# Tuning a minibinder against the endoribonuclease YbeY

The starting design was a 70-residue minibinder with four strands and a helix, modelled against endoribonuclease YbeY from Dehalococcoidia. All structures and binding effects described here were computed, and none were measured in a laboratory.

Target sequence: MSILHSCAIMSTMEIDILFDDGFEGCLDEEWLHVIIESALKAENAGDNIEMSLLVTGQERIHRLNKEYRKIDKPTDVLSFAMEDEYHSEDGEDLSFVGFADDVRHLGEVIISFPQAIMQAEDHRHSVKKEVVILIIHGVLHLLGYDHMEDGEADIMEAREKIILESLSGDLL

Starting design: RNFRVVYRPLFPSMLRVYIRDKRTGELLVKLLADSDPEGRPKIKTSRPDVPEEYLEAAAEVYRRFVAAQQ

The binder's first strand ran alongside a target loop, with Val5 and Tyr7 making backbone hydrogen bonds to the target's Glu89 and His87. Binder residues Arg8 and Arg16 formed salt bridges with target Glu108, and the third strand reached target Glu50 through Lys30 and target Arg60 through Asp34. Each trial changed the parent sequence, meaning the best design up to that point.

## Trial 1: p.Val5Ile and p.Met14Phe

Together, p.Val5Ile and p.Met14Phe were predicted to diminish binding, and both were dropped. In the parent sequence, Val5 paired with target Glu89, while Met14, on the second strand, only grazed target Arg60. Both replacements were bulkier, but the mutant could not be placed reliably on the target, and neither mutation could be blamed alone.

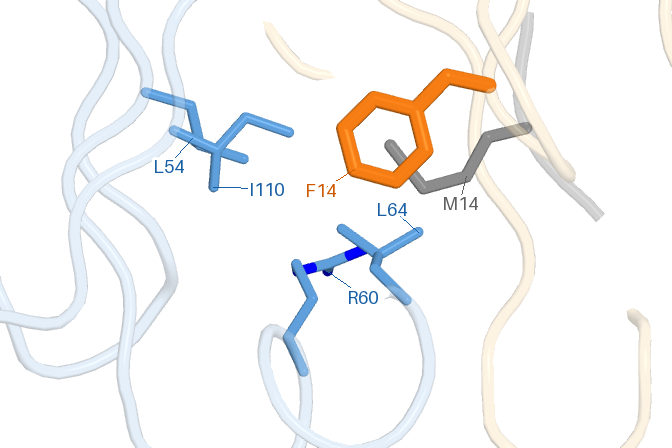
Position 14 in p.Met14Phe, with the old side chain gray, the new one orange, and target Leu54, Arg60, Leu64 and Ile110 blue. Each close-up shows one of several predicted models, with close polar atoms joined by dashes; a bond that most other predictions lack is treated as absent in the text.

## Trial 2: p.Val6Ala

Predicted affinity was lower with p.Val6Ala, so valine stayed. Val6 had rested against target Tyr86 and Leu94, and the alanine version gave no dependable binding pose. The branched hydrophobic side chain may have helped seat the first strand against the target loop.

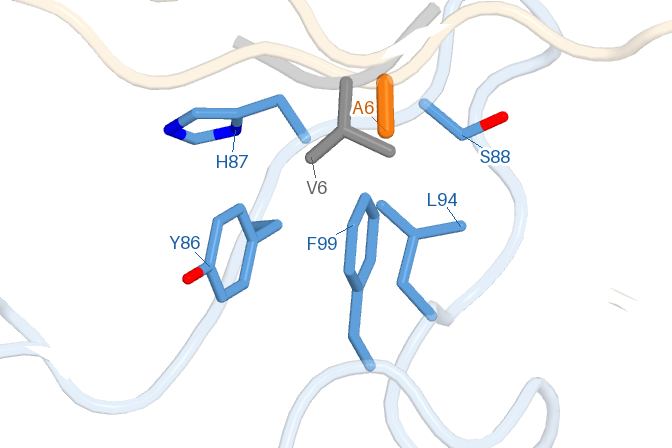
The p.Val6Ala site beside target Tyr86, Leu94 and Phe99.

## Trial 3: p.Phe11Ala

The mutation p.Phe11Ala was predicted to be advantageous and entered the parent sequence. Phe11, on the first strand, had leaned on target Leu64, Glu67 and Tyr68, whereas alanine only brushed Leu64 and Glu67. Elsewhere, binder Leu10 gained packing with target Glu108, Ser13 a hydrogen bond to target Arg63, and Lys44 a salt bridge to target Asp20. Removing the ring may have let the binder settle more comfortably.

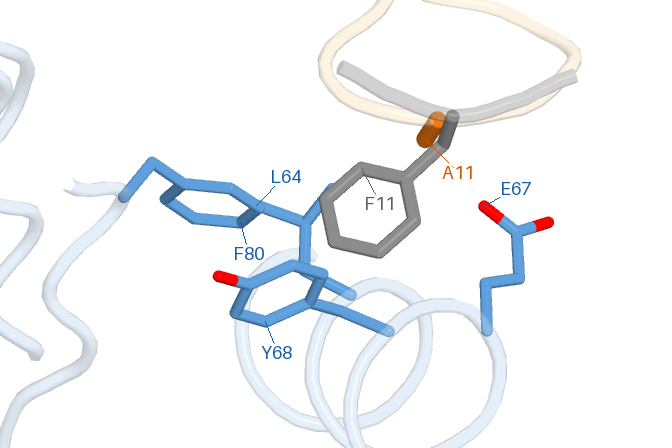
The p.Phe11Ala site with target Leu64, Glu67, Tyr68 and Phe80.

## Trial 4: p.Ser13Asp

The loop mutation p.Ser13Asp was predicted to be tolerated but offered no gain, and was not kept. Serine's hydrogen bond to target Arg63 became a salt bridge. Possibly offsetting this, binder Leu10 lost its contact with target Glu108, and binder Asp34 came near the similarly charged target Asp20.

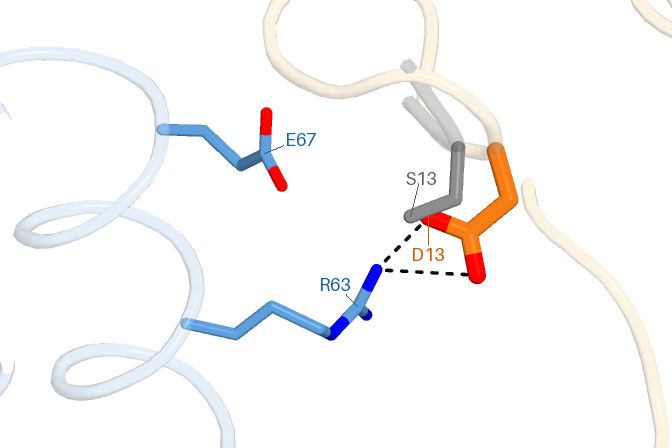
The p.Ser13Asp site facing target Arg63 and Glu67.

## Trial 5: p.Lys30Asn

With p.Lys30Asn, predicted affinity fell, and lysine was retained. Lys30 had packed against target Asp16 and Glu50, formed a salt bridge with Glu50, and hydrogen-bonded to Ser52 and the backbone of Met51. Asparagine managed only hydrogen bonds to Glu50 and Ser52. This acidic patch appeared to prefer a long, positive side chain.

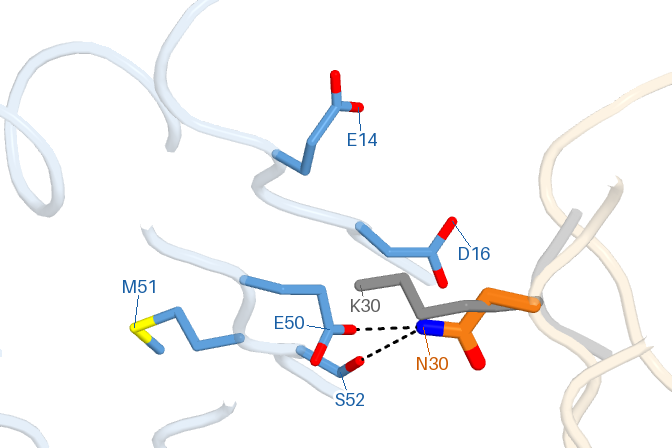
The p.Lys30Asn site among target Asp16, Glu50, Met51 and Ser52.

## Trial 6: p.Ser35Arg

On the third strand, p.Ser35Arg was predicted to boost binding and was carried forward. Serine had made no lasting contact with the target. Arginine lay close to target Arg63, where like charges would normally repel, so the contacts did not explain the gain.

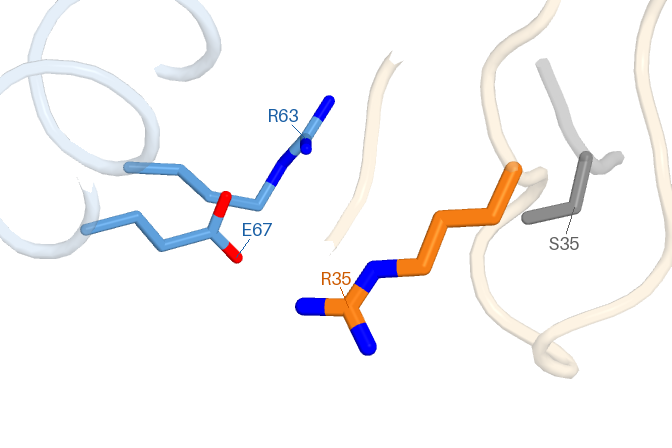
The p.Ser35Arg site near target Arg63 and Glu67.

## Trial 7: p.Glu26Arg and p.Lys44Phe

Predicted affinity was higher with p.Glu26Arg and p.Lys44Phe, and both joined the parent sequence. Loop position 26 had no persistent target contact before or after. On the fourth strand, Lys44 had touched target Leu18 and Asp20 and formed a salt bridge with Asp21. Phenylalanine gave up that bridge but spread across target Leu18, Phe19, Asp20, Leu54 and Arg60, a partly hydrophobic surface suited to a ring.

Binder Met14 also shifted from target Arg60 to Ile110, while Arg35 gained packing with target Arg63 and a backbone hydrogen bond to Arg60. The ring was a plausible source of the benefit, but neither mutation was tested alone.

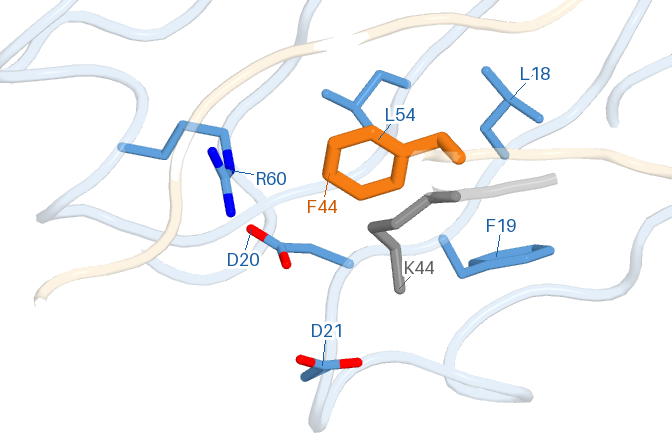
The p.Lys44Phe site with target Leu18, Phe19, Asp20, Asp21, Leu54 and Arg60.

## Trial 8: p.Arg35Gln

Predicted affinity was essentially unchanged by p.Arg35Gln, so arginine remained. Glutamine preserved the backbone hydrogen bond to target Arg60 and the packing against Arg63, without the like-charge pairing. Since arginine had outperformed serine and glutamine matched it, length may have mattered more here than charge.

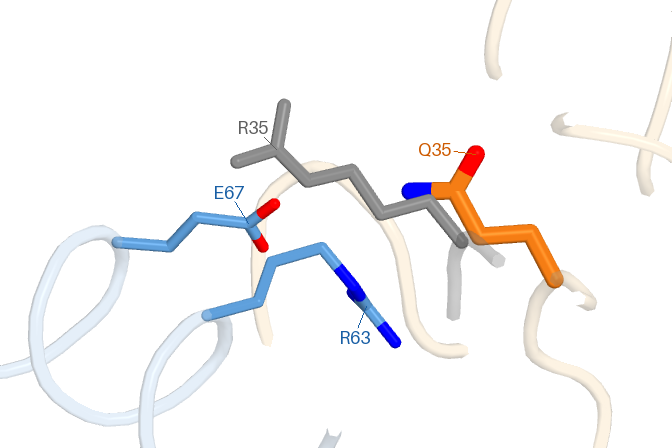
The p.Arg35Gln site alongside target Arg63 and Glu67.

## Trial 9: p.Asp34Tyr

The mutation p.Asp34Tyr was predicted to be severely damaging and was discarded. Asp34 had formed salt bridges with Arg60 and Arg63 on a target helix. Tyrosine packed against target Arg60 and Leu64 but could not replace the charge pairing. Binder Ser13 and Arg35 also lost their contacts with Arg63, although Arg35 found a salt bridge to target Glu67. The aspartate probably anchored this part of the interface.

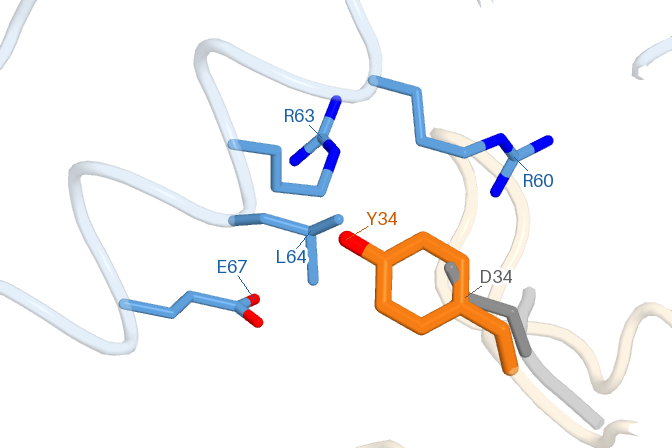
The p.Asp34Tyr site against target Arg60, Arg63, Leu64 and Glu67.

## Trial 10: p.Arg16Glu

A charge reversal on the second strand, p.Arg16Glu, was predicted to be tolerated and was not adopted. Arg16 had made a hydrogen bond to target Ser52 and a salt bridge to Glu108, whereas glutamate pressed against Glu108 despite their shared charge. Binder Lys30 may have compensated, leaving its bridge with target Asp16 to take over both of arginine's partners.

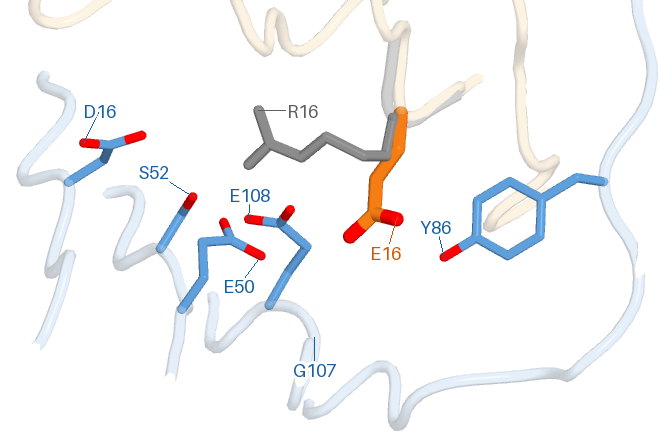
The p.Arg16Glu site with target Glu50, Ser52 and Glu108.

## Trial 11: p.Pro12Val

Predicted affinity held steady with p.Pro12Val, and proline stayed. Either residue packed against target Glu67, suggesting that a modest nonpolar side chain sufficed in this loop.

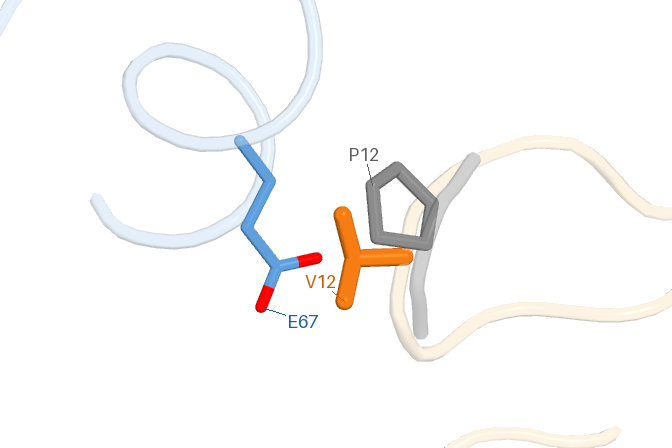
The p.Pro12Val site next to target Glu67.

## Trial 12: p.Tyr18Gln

The second-strand mutation p.Tyr18Gln was predicted to be neutral and was set aside. Tyrosine had hydrogen-bonded to target Glu50 and His105 and packed against Phe99 and His105. Glutamine instead hydrogen-bonded to and rested on target Tyr86, apparently an even trade.

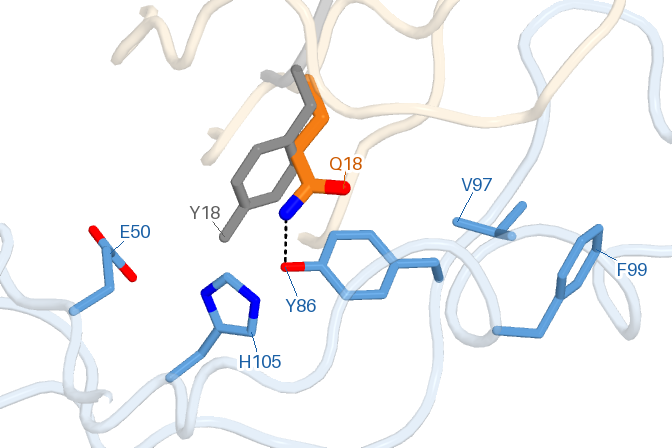
The p.Tyr18Gln site among target Glu50, Tyr86, Phe99 and His105.

## Trial 13: p.Leu10Ile and p.Ser13Asp

Combining p.Leu10Ile with p.Ser13Asp left predicted affinity about the same, and neither was kept. Isoleucine preserved leucine's packing against target Phe80 and Glu108. Ser13 had by now been hydrogen-bonding to target Arg63 and Glu67, and aspartate lost those bonds while sitting near the negative Glu67. A new salt bridge from binder Arg35 to Glu67 may have balanced the cost.

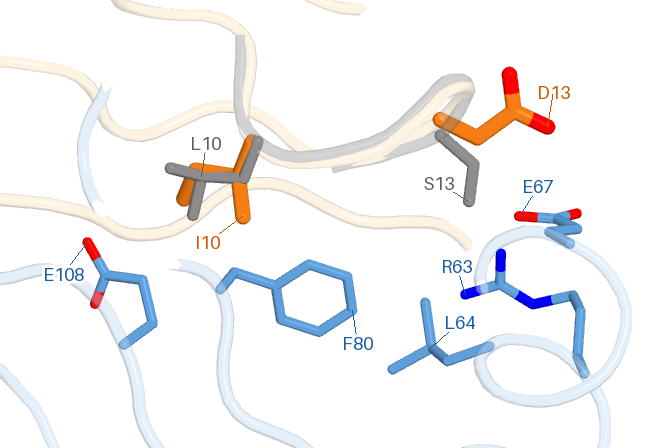
The p.Leu10Ile and p.Ser13Asp sites with target Arg63, Glu67, Phe80 and Glu108.

## Trial 14: p.Arg16Ser

The mutation p.Arg16Ser was predicted to boost binding and became part of the parent sequence. Arginine's bonds to target Ser52 and Glu108 gave way to a serine hydrogen bond with Glu108. Binder Lys30 again traded its bridge with target Asp16 for Ser52 and Glu108. Glutamate had allowed that switch without a net gain, so serine's advantage may have been making room for lysine without adding repulsion.

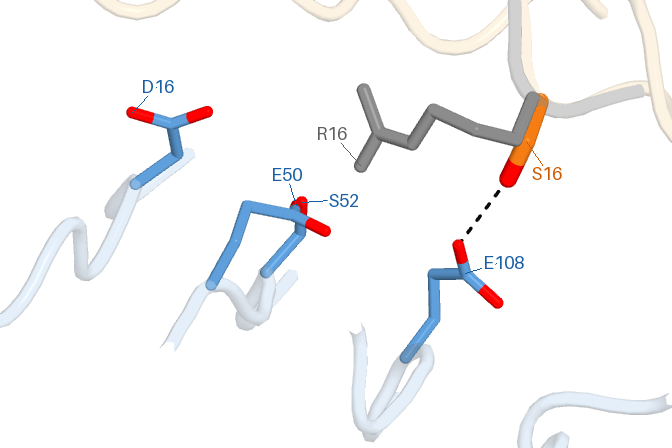
The p.Arg16Ser site with target Asp16, Glu50, Ser52 and Glu108.

## Trial 15: p.Leu27Tyr

The loop mutation p.Leu27Tyr was predicted to be tolerated, with no real benefit, so leucine stayed. Leucine had only skimmed target His105. Tyrosine packed against it, hydrogen-bonded to target Glu14 and made a backbone hydrogen bond with Asp101. The contacts did not reveal why these additions failed to help.

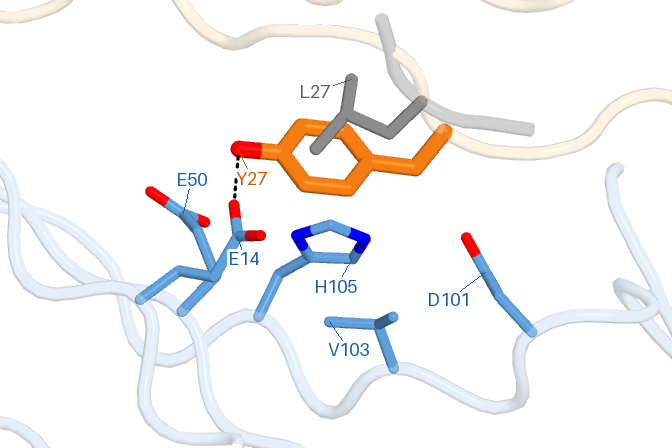
The p.Leu27Tyr site near target Glu14, Asp101 and His105.

## Trial 16: p.Ser13Val

Predicted affinity was lower with p.Ser13Val, which was not retained. Serine's hydrogen bonds to target Arg63 and Glu67 disappeared, and valine made only glancing contact with them. Given that aspartate had been tolerated, this charged surface seemed to favor a polar side chain.

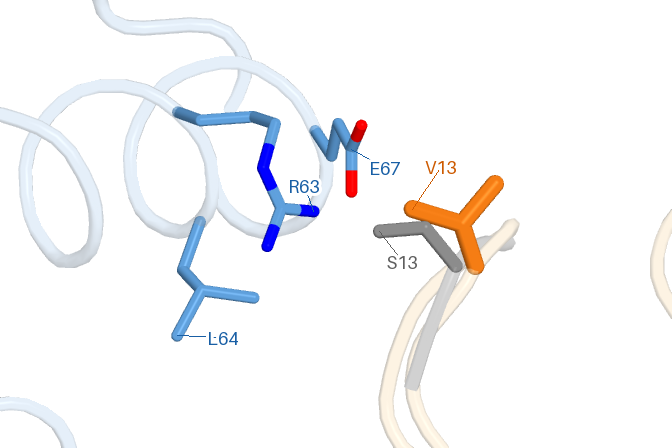
The p.Ser13Val site beside target Arg63, Leu64 and Glu67.

## The resulting design

The best design came from trial 14 and carried p.Phe11Ala, p.Arg16Ser, p.Glu26Arg, p.Ser35Arg and p.Lys44Phe. Its predicted affinity was much higher than that of the starting design, and its interface was modelled with confidence.

Final sequence: RNFRVVYRPLAPSMLSVYIRDKRTGRLLVKLLADRDPEGRPKIFTSRPDVPEEYLEAAAEVYRRFVAAQQ

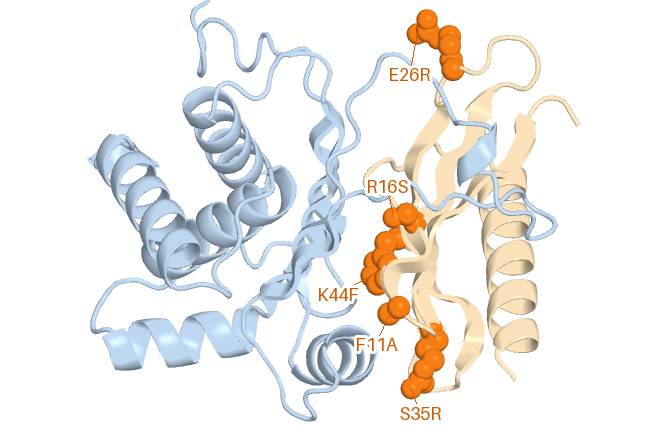
The final complex, with the target pale blue, the binder pale orange, and side chains that differ from the start as orange spheres.

## What YbeY wants from a binder

The predictions favored a first strand paired with target His87 and Glu89, with hydrophobic Val6 against target Tyr86 and Leu94. They also favored matched charges on the third strand: acidic Asp34 for target Arg60 and Arg63, and long, basic Lys30 for target Glu50 and Glu108.

Around those anchors, the models preferred a small residue at binder position 11, a polar one at 13, a small neutral one at 16 and a long polar one at 35. An aromatic ring at 44 fitted over target Leu18 and Leu54, though its predicted benefit was never separated from that of Arg26. Positions 12, 18 and 27 accepted the alternatives tried.

The predictions argued against shrinking Val6, shortening and neutralizing Lys30, putting valine at 13, or combining Ile5 with Phe14. Above all, they disfavored trading the negative charge of Asp34 for a bulky ring.